Interviewer: The starting design is a 93-residue minibinder: MKKISKKELKNYMNVKAEDVIEILSDLLEEDLEEVFELEYEGAENEDGEIVLLMKVKDKEGNASAYAIVNEETLDEIIELIEKLKEKAKKLKQ

Its target is a bacterial Pleckstrin homology domain-containing protein from Bombilactobacillus bombi, or possibly one domain of it: MNNRIEVNDKRLTIVPIGLDKLWSFKSKLSIPLDHVVGATIDAGIWKDQKGIRNPGLGLPNKLAGTFISQGERTFWNAIIKDDPIVIQLRNEEFVRIVVSMPRSQARQIVDRINSSI

Predicted structure:
């Protein structure tokens, strides 16, 4: 598991676990819930054009860090074997966050995010 | 001190020194479960600024970053890196 995702009544917090803090160059992301548009599980995100890496790690099976395409910043911390949760944002540095969770956990987290916004 | 060109720096990701300090500090507070290697080296860029080059490597990948530093941030980052390297040595055994 590469991410811890926490939702309380005011904030969405995403914590890269262990060395993923170095790979992604983020210790955590803390987002006000009223800046969250929604969350989905979308395996098709791996096929999207990801843009220029700045900074981050890019391997065929893992993306971590900040990716810039068409002036928009996406934060990645995802491994291909897990489910990618795509979180759309407003009024933030990142327009979206892509973080992976094991399939057994991914739906619960998406449902919790969407019920809390 | 080694001089490093803009061309060579394109192989490194630019990260702010204060962000490096935050990441390393938080990582020291975690239980590490993975074996990794972390190396660093000081250099001078073409503008005369001091940069700290950092390379992290594990079984699956590697990443390279640099930060523009001053005396205070350089000392702090090196201290944190050395503590993290000591922690990583325990994982190899």
């Amino acid at each position: 598991m590469n991410n811890r995702i926490e939702v309380n009544d005011k904030r969405l917090t995403i914590v890269p676990i262990g060395l993923d803090k170095l790979w992604s160059f983020k210790s955590k992301l803390s987002i006000p819930l009223d800046h969250v548009v929604g969350a989905t599980i979308d395996a098709g995100i791996w096929k999207d054009q990801k843009g220029i890496r700045n900074p981050g790690l890019g391997l065929p099976n893992k993306l971590a860090g900040t990716f810039i395409s068409q002036g928009e910043r996406t934060f990645w911390n995802a491994i291909i074997k897990d489910d990618p949760i795509v979180i759309q944002l407003r009024n933030e540095e990142f327009v979206r966050i892509v973080v992976s969770m094991p399939r057994s956990q991914a739906r619960q987290i998406v449902d919790r995010i969407n019920s809390s916004i | 001190m080694k001089k490093i060109s803009k061309k060579e720096l394109k192989n490194y990701m630019n990260v702010k020194a204060e962000d490096v300090i935050e990441i390393l500090s938080d990582l020291l507070e975690e239980d590490l479960e993975e074996v990794f290697e972390l190396e660093y080296e000081g250099a001078e860029n073409e503008d005369g600024e001091i940069v700290l080059l950092m390379k992290v490597k594990d079984k699956e990948g590697n990443a390279s970053a640099y930060a523009i530093v001053n005396e205070e941030t350089l000392d702090e980052i090196i201290e944190l890196i050395e503590k993290l390297k000591e922690k990583a040595k325990k994982l190899k055994q």

How do they sit together?

Designer: All the structures and outcomes here come from computation, not measurement. On the binder's second helix, Ile23 lies against target Lys21, Leu22, Phe25 and Lys26, with Leu27 alongside, and Glu30 in the next loop forms a salt bridge with target Lys21. The binder's strands cover target Leu19, Trp23 and Phe25.

Interviewer: With that as the baseline, what about methionine 13 to lysine and serine 64 to phenylalanine?

Designer: Predicted affinity falls. Met13, on the first strand, rests on target Phe25, while Ser64 has no steady partner. Lysine may suit that aromatic neighbor less well, but the mutant has no reliable pose to check.

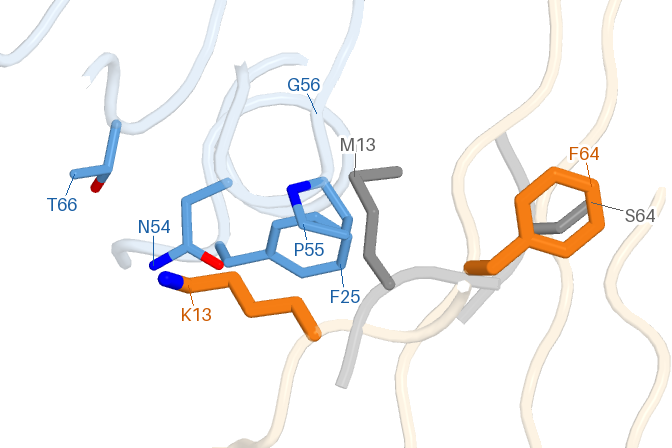
Methionine 13 to lysine and serine 64 to phenylalanine, with target Phe25 and Pro55; old side chains are gray, new ones orange and target residues blue. These views use one predicted model apiece and draw its polar contacts as dashes; the text counts only contacts that most of the models share.

Interviewer: Methionine 13 to asparagine, with glutamate 30 to tryptophan?

Designer: The pair is predicted to be harmful. The mutant's placement is uncertain, but tryptophan cannot replace Glu30's salt bridge to target Lys21, a plausible cost.

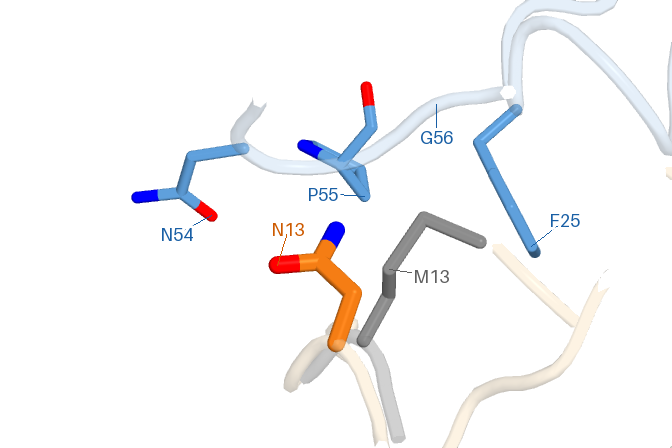
Methionine 13 to asparagine, overlaid on the earlier pose, with target Phe25 and Pro55.

Interviewer: Aspartate 26 to asparagine, and valine 56 to phenylalanine?

Designer: Predicted affinity drops, and no clear pose emerges. In the baseline, Asp26 hydrogen-bonds to target Ser27, and Val56, on the third strand, meets target Trp23. The amide may alter that bond, or the ring may crowd the tryptophan.

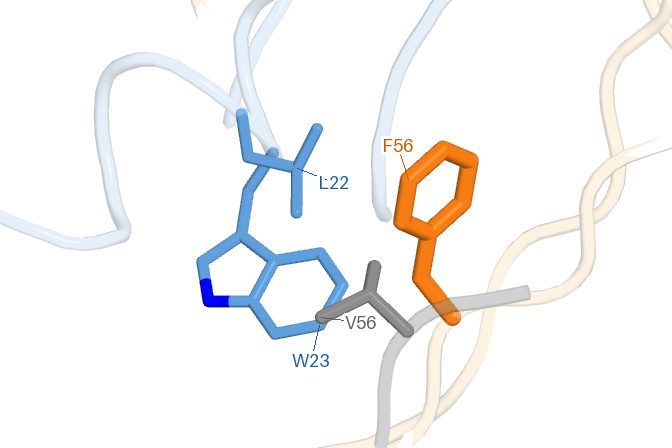
Valine 56 to phenylalanine, with target Leu22 and Trp23.

Interviewer: How about methionine 13 to glutamine with isoleucine 68 to valine?

Designer: Predicted affinity rises, and this mutant becomes the baseline. Position 13 trades target Phe25 for Pro55, and the binder's Glu22 and Ile23 pick up target Ser27. A long, neutral, polar side chain may suit the target strand around Pro55. Position 68 has no steady contact either way, though it could contribute indirectly.

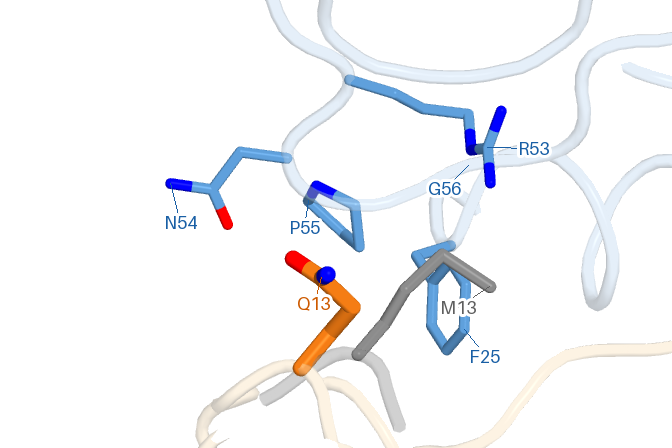
Methionine 13 to glutamine, with target Phe25, Pro55 and Gly56.

Interviewer: Methionine 54 to phenylalanine, plus alanine 63 to lysine?

Designer: Predicted affinity falls sharply. Ala63, on the fourth strand, touches target Trp23 and Phe25, while Met54 has no regular target contact. Either larger residue might disturb the sheet's fit, but no dependable pose shows how.

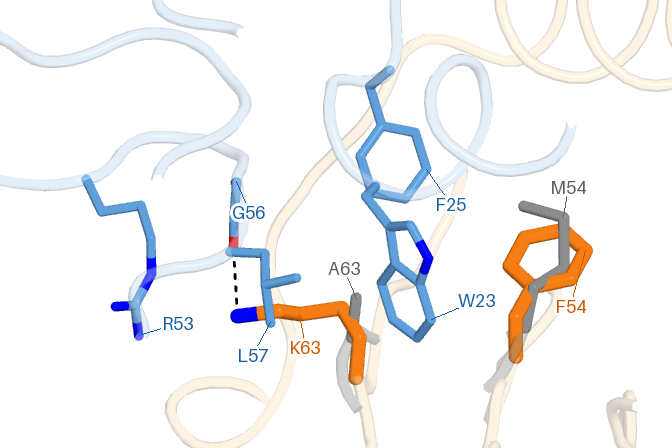
Alanine 63 to lysine and methionine 54 to phenylalanine, with target Trp23, Phe25 and Leu57.

Interviewer: And alanine 63 to lysine with glycine 42 to valine?

Designer: That is predicted to be very harmful too, again with the pose unresolved. Gly42, on the second strand, has no steady target partner, so any effect of valine may come through the binder's fold.

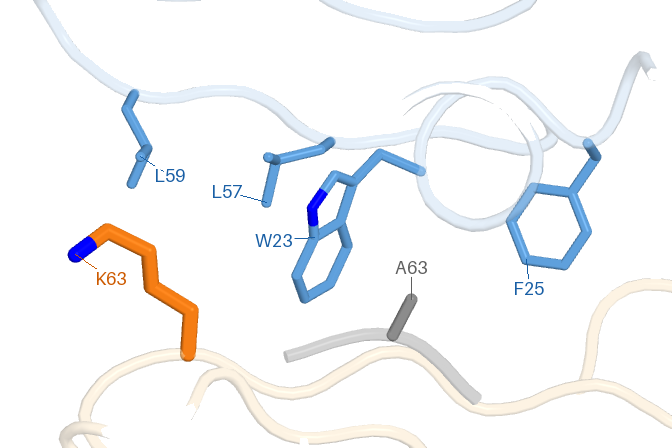
Alanine 63 to lysine, overlaid on the earlier pose, with target Trp23 and Phe25.

Interviewer: And alanine 63 to lysine with threonine 73 to tyrosine?

Designer: Predicted affinity rises greatly, and both edits join the baseline. Lys63 only grazes target Trp23 and Leu57, and loop position 73 has no steady contact before or after. Target Phe25 loses the binder's Ala65 but gains its Asp19 and Val20, while binder Leu27 reaches target Lys21.

The helix may therefore sit more snugly. Since Lys63 also appears in two much poorer mutants, its effect may depend on the accompanying edit, and the contacts don't explain why this pairing works.

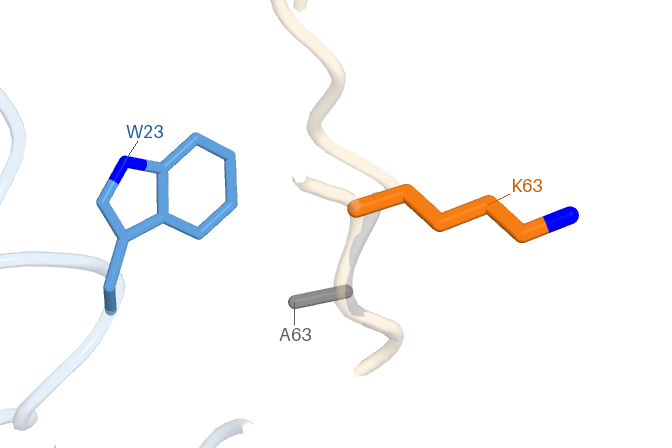
Alanine 63 to lysine, with the old binder overlaid on the new pose beside target Trp23.

Interviewer: What comes of glutamate 30 to aspartate and phenylalanine 36 to valine?

Designer: A large fall in predicted affinity. Glu30 reaches both target Lys21 and the backbone of target Gly18, and Phe36, on the second strand, covers target Leu19. The shorter replacements may not span those gaps, though the mutant cannot be placed reliably.

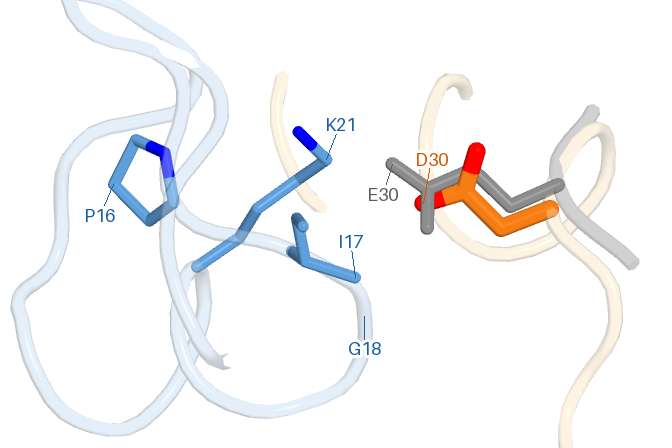
Glutamate 30 to aspartate, with target Gly18 and Lys21.

Interviewer: Valine 15 to phenylalanine, with leucine 27 to histidine?

Designer: Together they are predicted to be very harmful, leaving no trustworthy pose. Val15 fits against target Phe25 and Pro55, and Leu27 against target Gly18, Lys21 and Leu22. Extra bulk at the first site or polarity at the second could spoil this largely nonpolar packing.

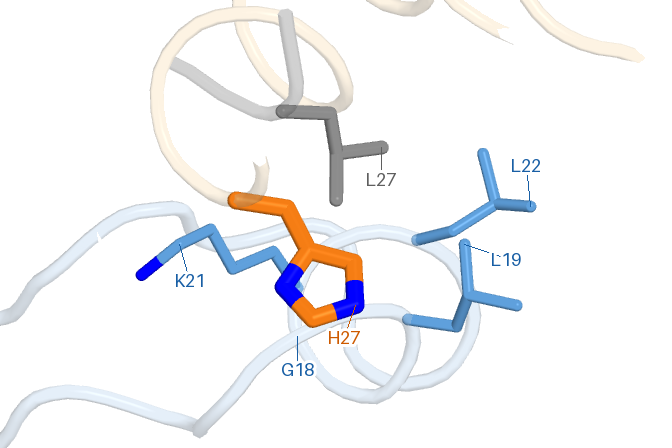
Leucine 27 to histidine, with target Gly18, Lys21 and Leu22.

Interviewer: Glutamine 13 to lysine, and isoleucine 23 to threonine?

Designer: Predicted affinity falls steeply, and the binder shifts. Gln13 touches target Pro55 and hydrogen-bonds to the backbone of target Gly56; lysine does neither. Thr23 keeps target Lys21 and Phe25 but loses Leu22 and Lys26, probably because it is smaller and more polar. Either loss could matter.

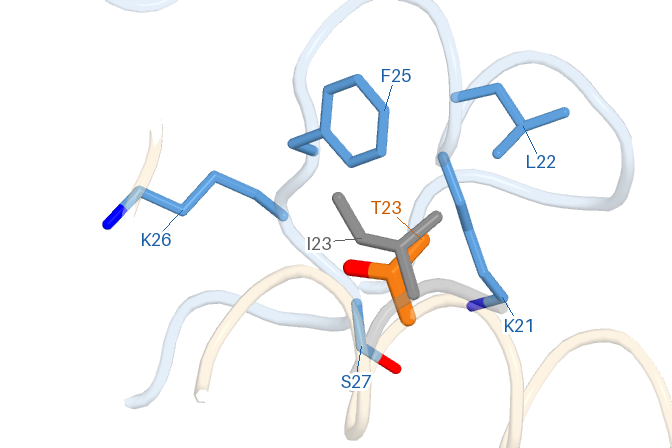
Isoleucine 23 to threonine, with target Lys21, Leu22, Phe25 and Lys26.

Interviewer: What about aspartate 58 to threonine with lysine 63 to proline?

Designer: This mutant's predicted affinity is far lower. Thr58 still meets target Trp23, and Pro63 engages it more than lysine does. However, binder Asp19 and Val20 leave target Phe25, and Ile23 leaves target Leu22. Proline lacks a backbone NH and may distort the strand, unsettling the helix in turn.

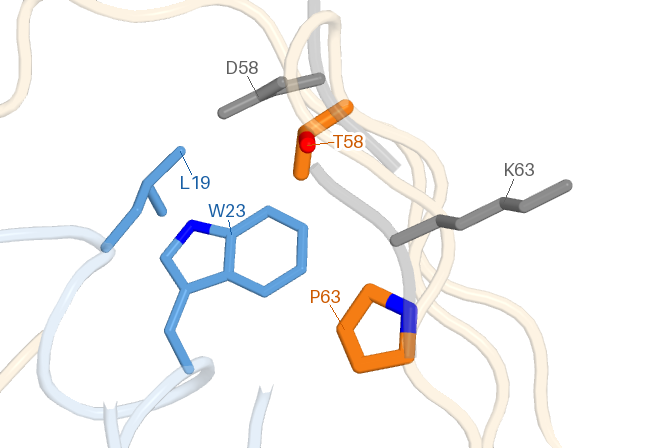
Aspartate 58 to threonine and lysine 63 to proline, with target Leu19 and Trp23.

Interviewer: Isoleucine 23 to tryptophan, plus valine 56 to tryptophan?

Designer: These edits are predicted to do great harm. Ile23 already nestles against target Leu22 and Phe25, and Val56 against target Trp23. Two large indole rings may not fit, although there is no convincing pose to confirm it.

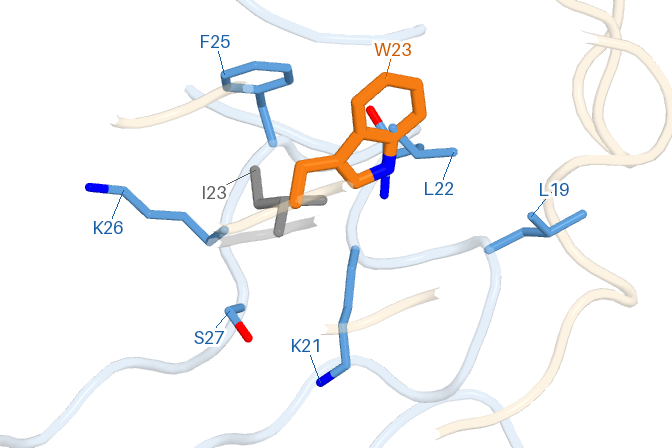
Isoleucine 23 to tryptophan, overlaid on the earlier pose, with target Leu22 and Phe25.

Interviewer: Valine 56 to leucine, and asparagine 62 to glutamate?

Designer: Predicted affinity drops a long way. Leu56 keeps target Trp23 and adds Leu22, but where Asn62 lies against target Trp23, Leu57 and Lys62, glutamate merely brushes the tryptophan. Binder Glu34 also loses its hydrogen bond to the backbone of target Leu19. A charge may be unwelcome beside the tryptophan and leucine, despite the nearby lysine.

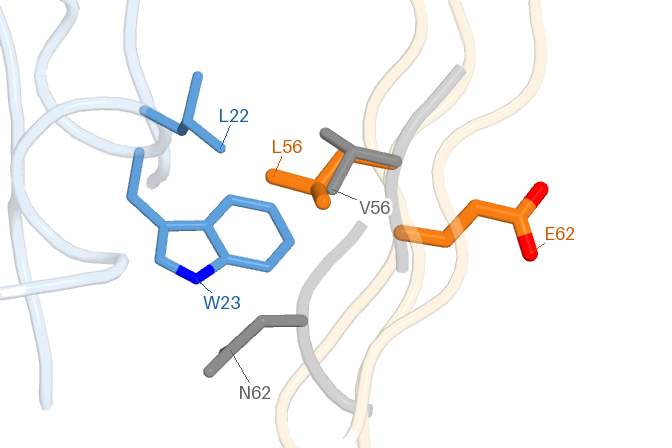
Asparagine 62 to glutamate and valine 56 to leucine, with the old binder overlaid on the new pose beside target Leu22 and Trp23.

Interviewer: How do aspartate 19 to glutamate and valine 20 to leucine fare?

Designer: They are predicted to be harmless but no real help, so the baseline stays. Both helix positions let go of target Phe25, while binder Gln13 picks it up and binder Val56 and Ser64 engage target Leu22. Those gains may offset the losses.

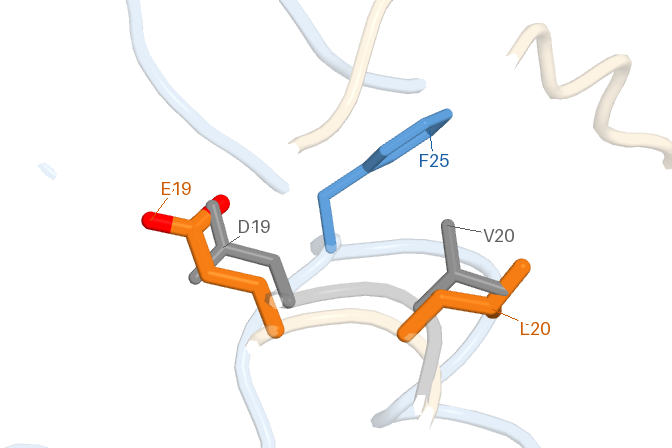
Aspartate 19 to glutamate and valine 20 to leucine, with target Phe25.

Interviewer: Glutamate 30 to lysine, with aspartate 58 to serine?

Designer: Predicted affinity falls heavily. Reversing the charge removes the links to target Lys21 and Gly18 and puts Lys30 near target Arg4, where repulsion is likely. Ser58 also only skims target Trp23, which aspartate rests against.

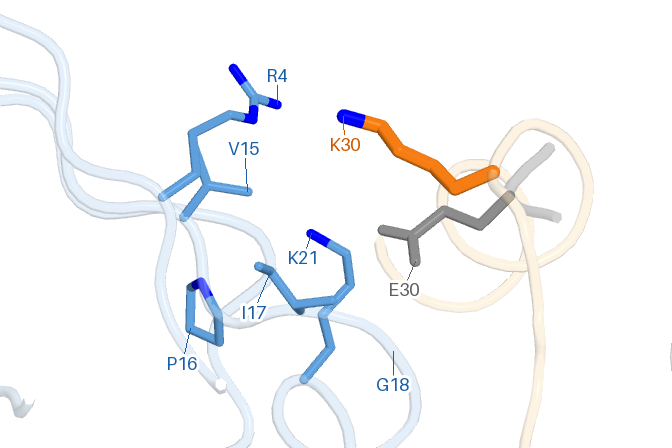
Glutamate 30 to lysine, with target Arg4, Gly18 and Lys21.

Interviewer: Glutamate 22 to aspartate, and glutamate 34 to valine?

Designer: The combination is predicted to be harmful. The shorter Asp22 scarcely reaches target Ser27. In the loop, Val34 still touches target Leu19, but its side chain cannot make glutamate's hydrogen bond. A new salt bridge from binder Asp19 to target Lys26 apparently doesn't compensate.

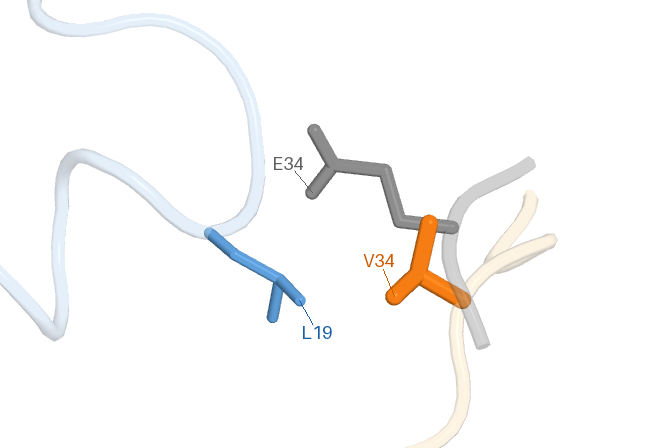
Glutamate 34 to valine, with target Leu19.

Interviewer: Glutamate 22 to histidine, plus phenylalanine 36 to aspartate?

Designer: Predicted affinity is much lower, and the pose moves. His22 retains little contact with target Ser27, and Asp36 loses target Leu19. A small carboxylate is probably a poor substitute for a ring against leucine.

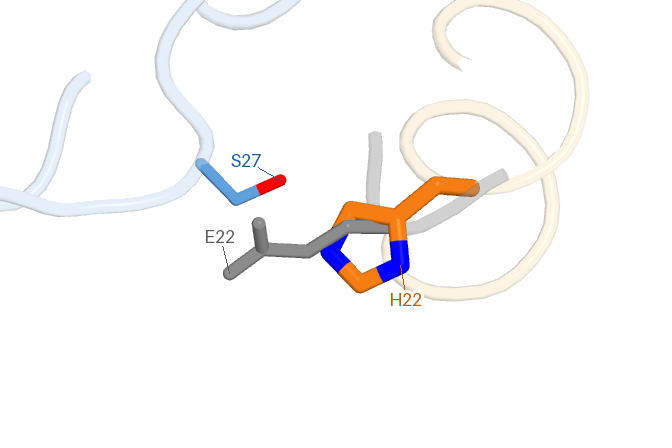
Glutamate 22 to histidine, with target Ser27.

Interviewer: Isoleucine 23 to alanine, with asparagine 62 to threonine?

Designer: That mutant shows a steep fall in predicted affinity. Ala23 keeps only target Phe25, and Thr62 loses target Lys62 and hardly meets target Trp23 or Leu57. The binder repositions, perhaps because both helix and sheet lose support.

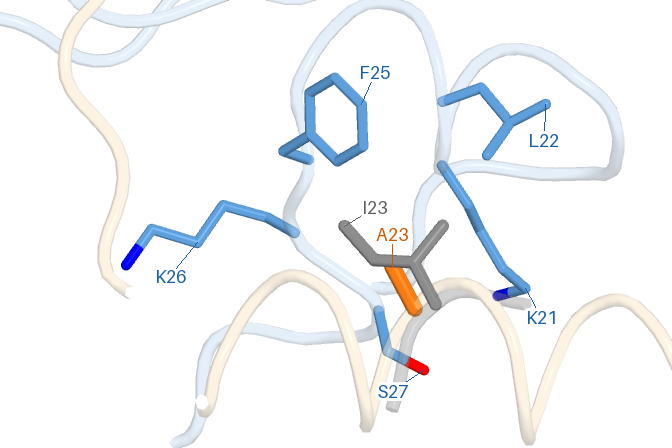
Isoleucine 23 to alanine, with target Lys21, Leu22, Phe25 and Lys26.

Interviewer: Which design is best overall?

Designer: The one carrying methionine 13 to glutamine, isoleucine 68 to valine, alanine 63 to lysine and threonine 73 to tyrosine. Its predicted affinity is far above the start's, and its interface is modelled with confidence.

Its sequence is: MKKISKKELKNYQNVKAEDVIEILSDLLEEDLEEVFELEYEGAENEDGEIVLLMKVKDKEGNKSAYAVVNEEYLDEIIELIEKLKEKAKKLKQ

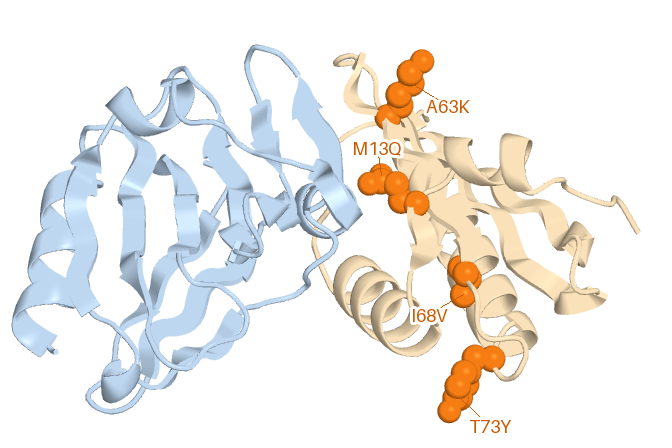
The final complex, with the target pale blue, the binder pale orange and side chains that differ from the start as orange spheres.

Interviewer: What does this target want from a binder?

Designer: The edits come in pairs, so preferences at single positions are inferences. The predictions favor medium-sized aliphatic side chains, the binder's Val15, Ile23, Leu27 and Val56, around target Leu22, Trp23 and Phe25, with aromatic Phe36 over target Leu19.

Around that core, they favor polar groups with enough reach: Glu30 for target Lys21 and Gly18, Glu34 for the backbone of target Leu19, Gln13 for target Pro55 and Gly56, and Glu22 and Asp26 for target Ser27. They also favor keeping the binder's Asp58 and neutral Asn62 beside target Trp23, and its Lys63 together with Tyr73.

Binder positions 19 and 20 appear to tolerate conservative edits. The predictions argue against shrinking Ile23 or Phe36, putting large rings into the aliphatic core, shortening Glu30 or reversing its charge, and placing proline at 63.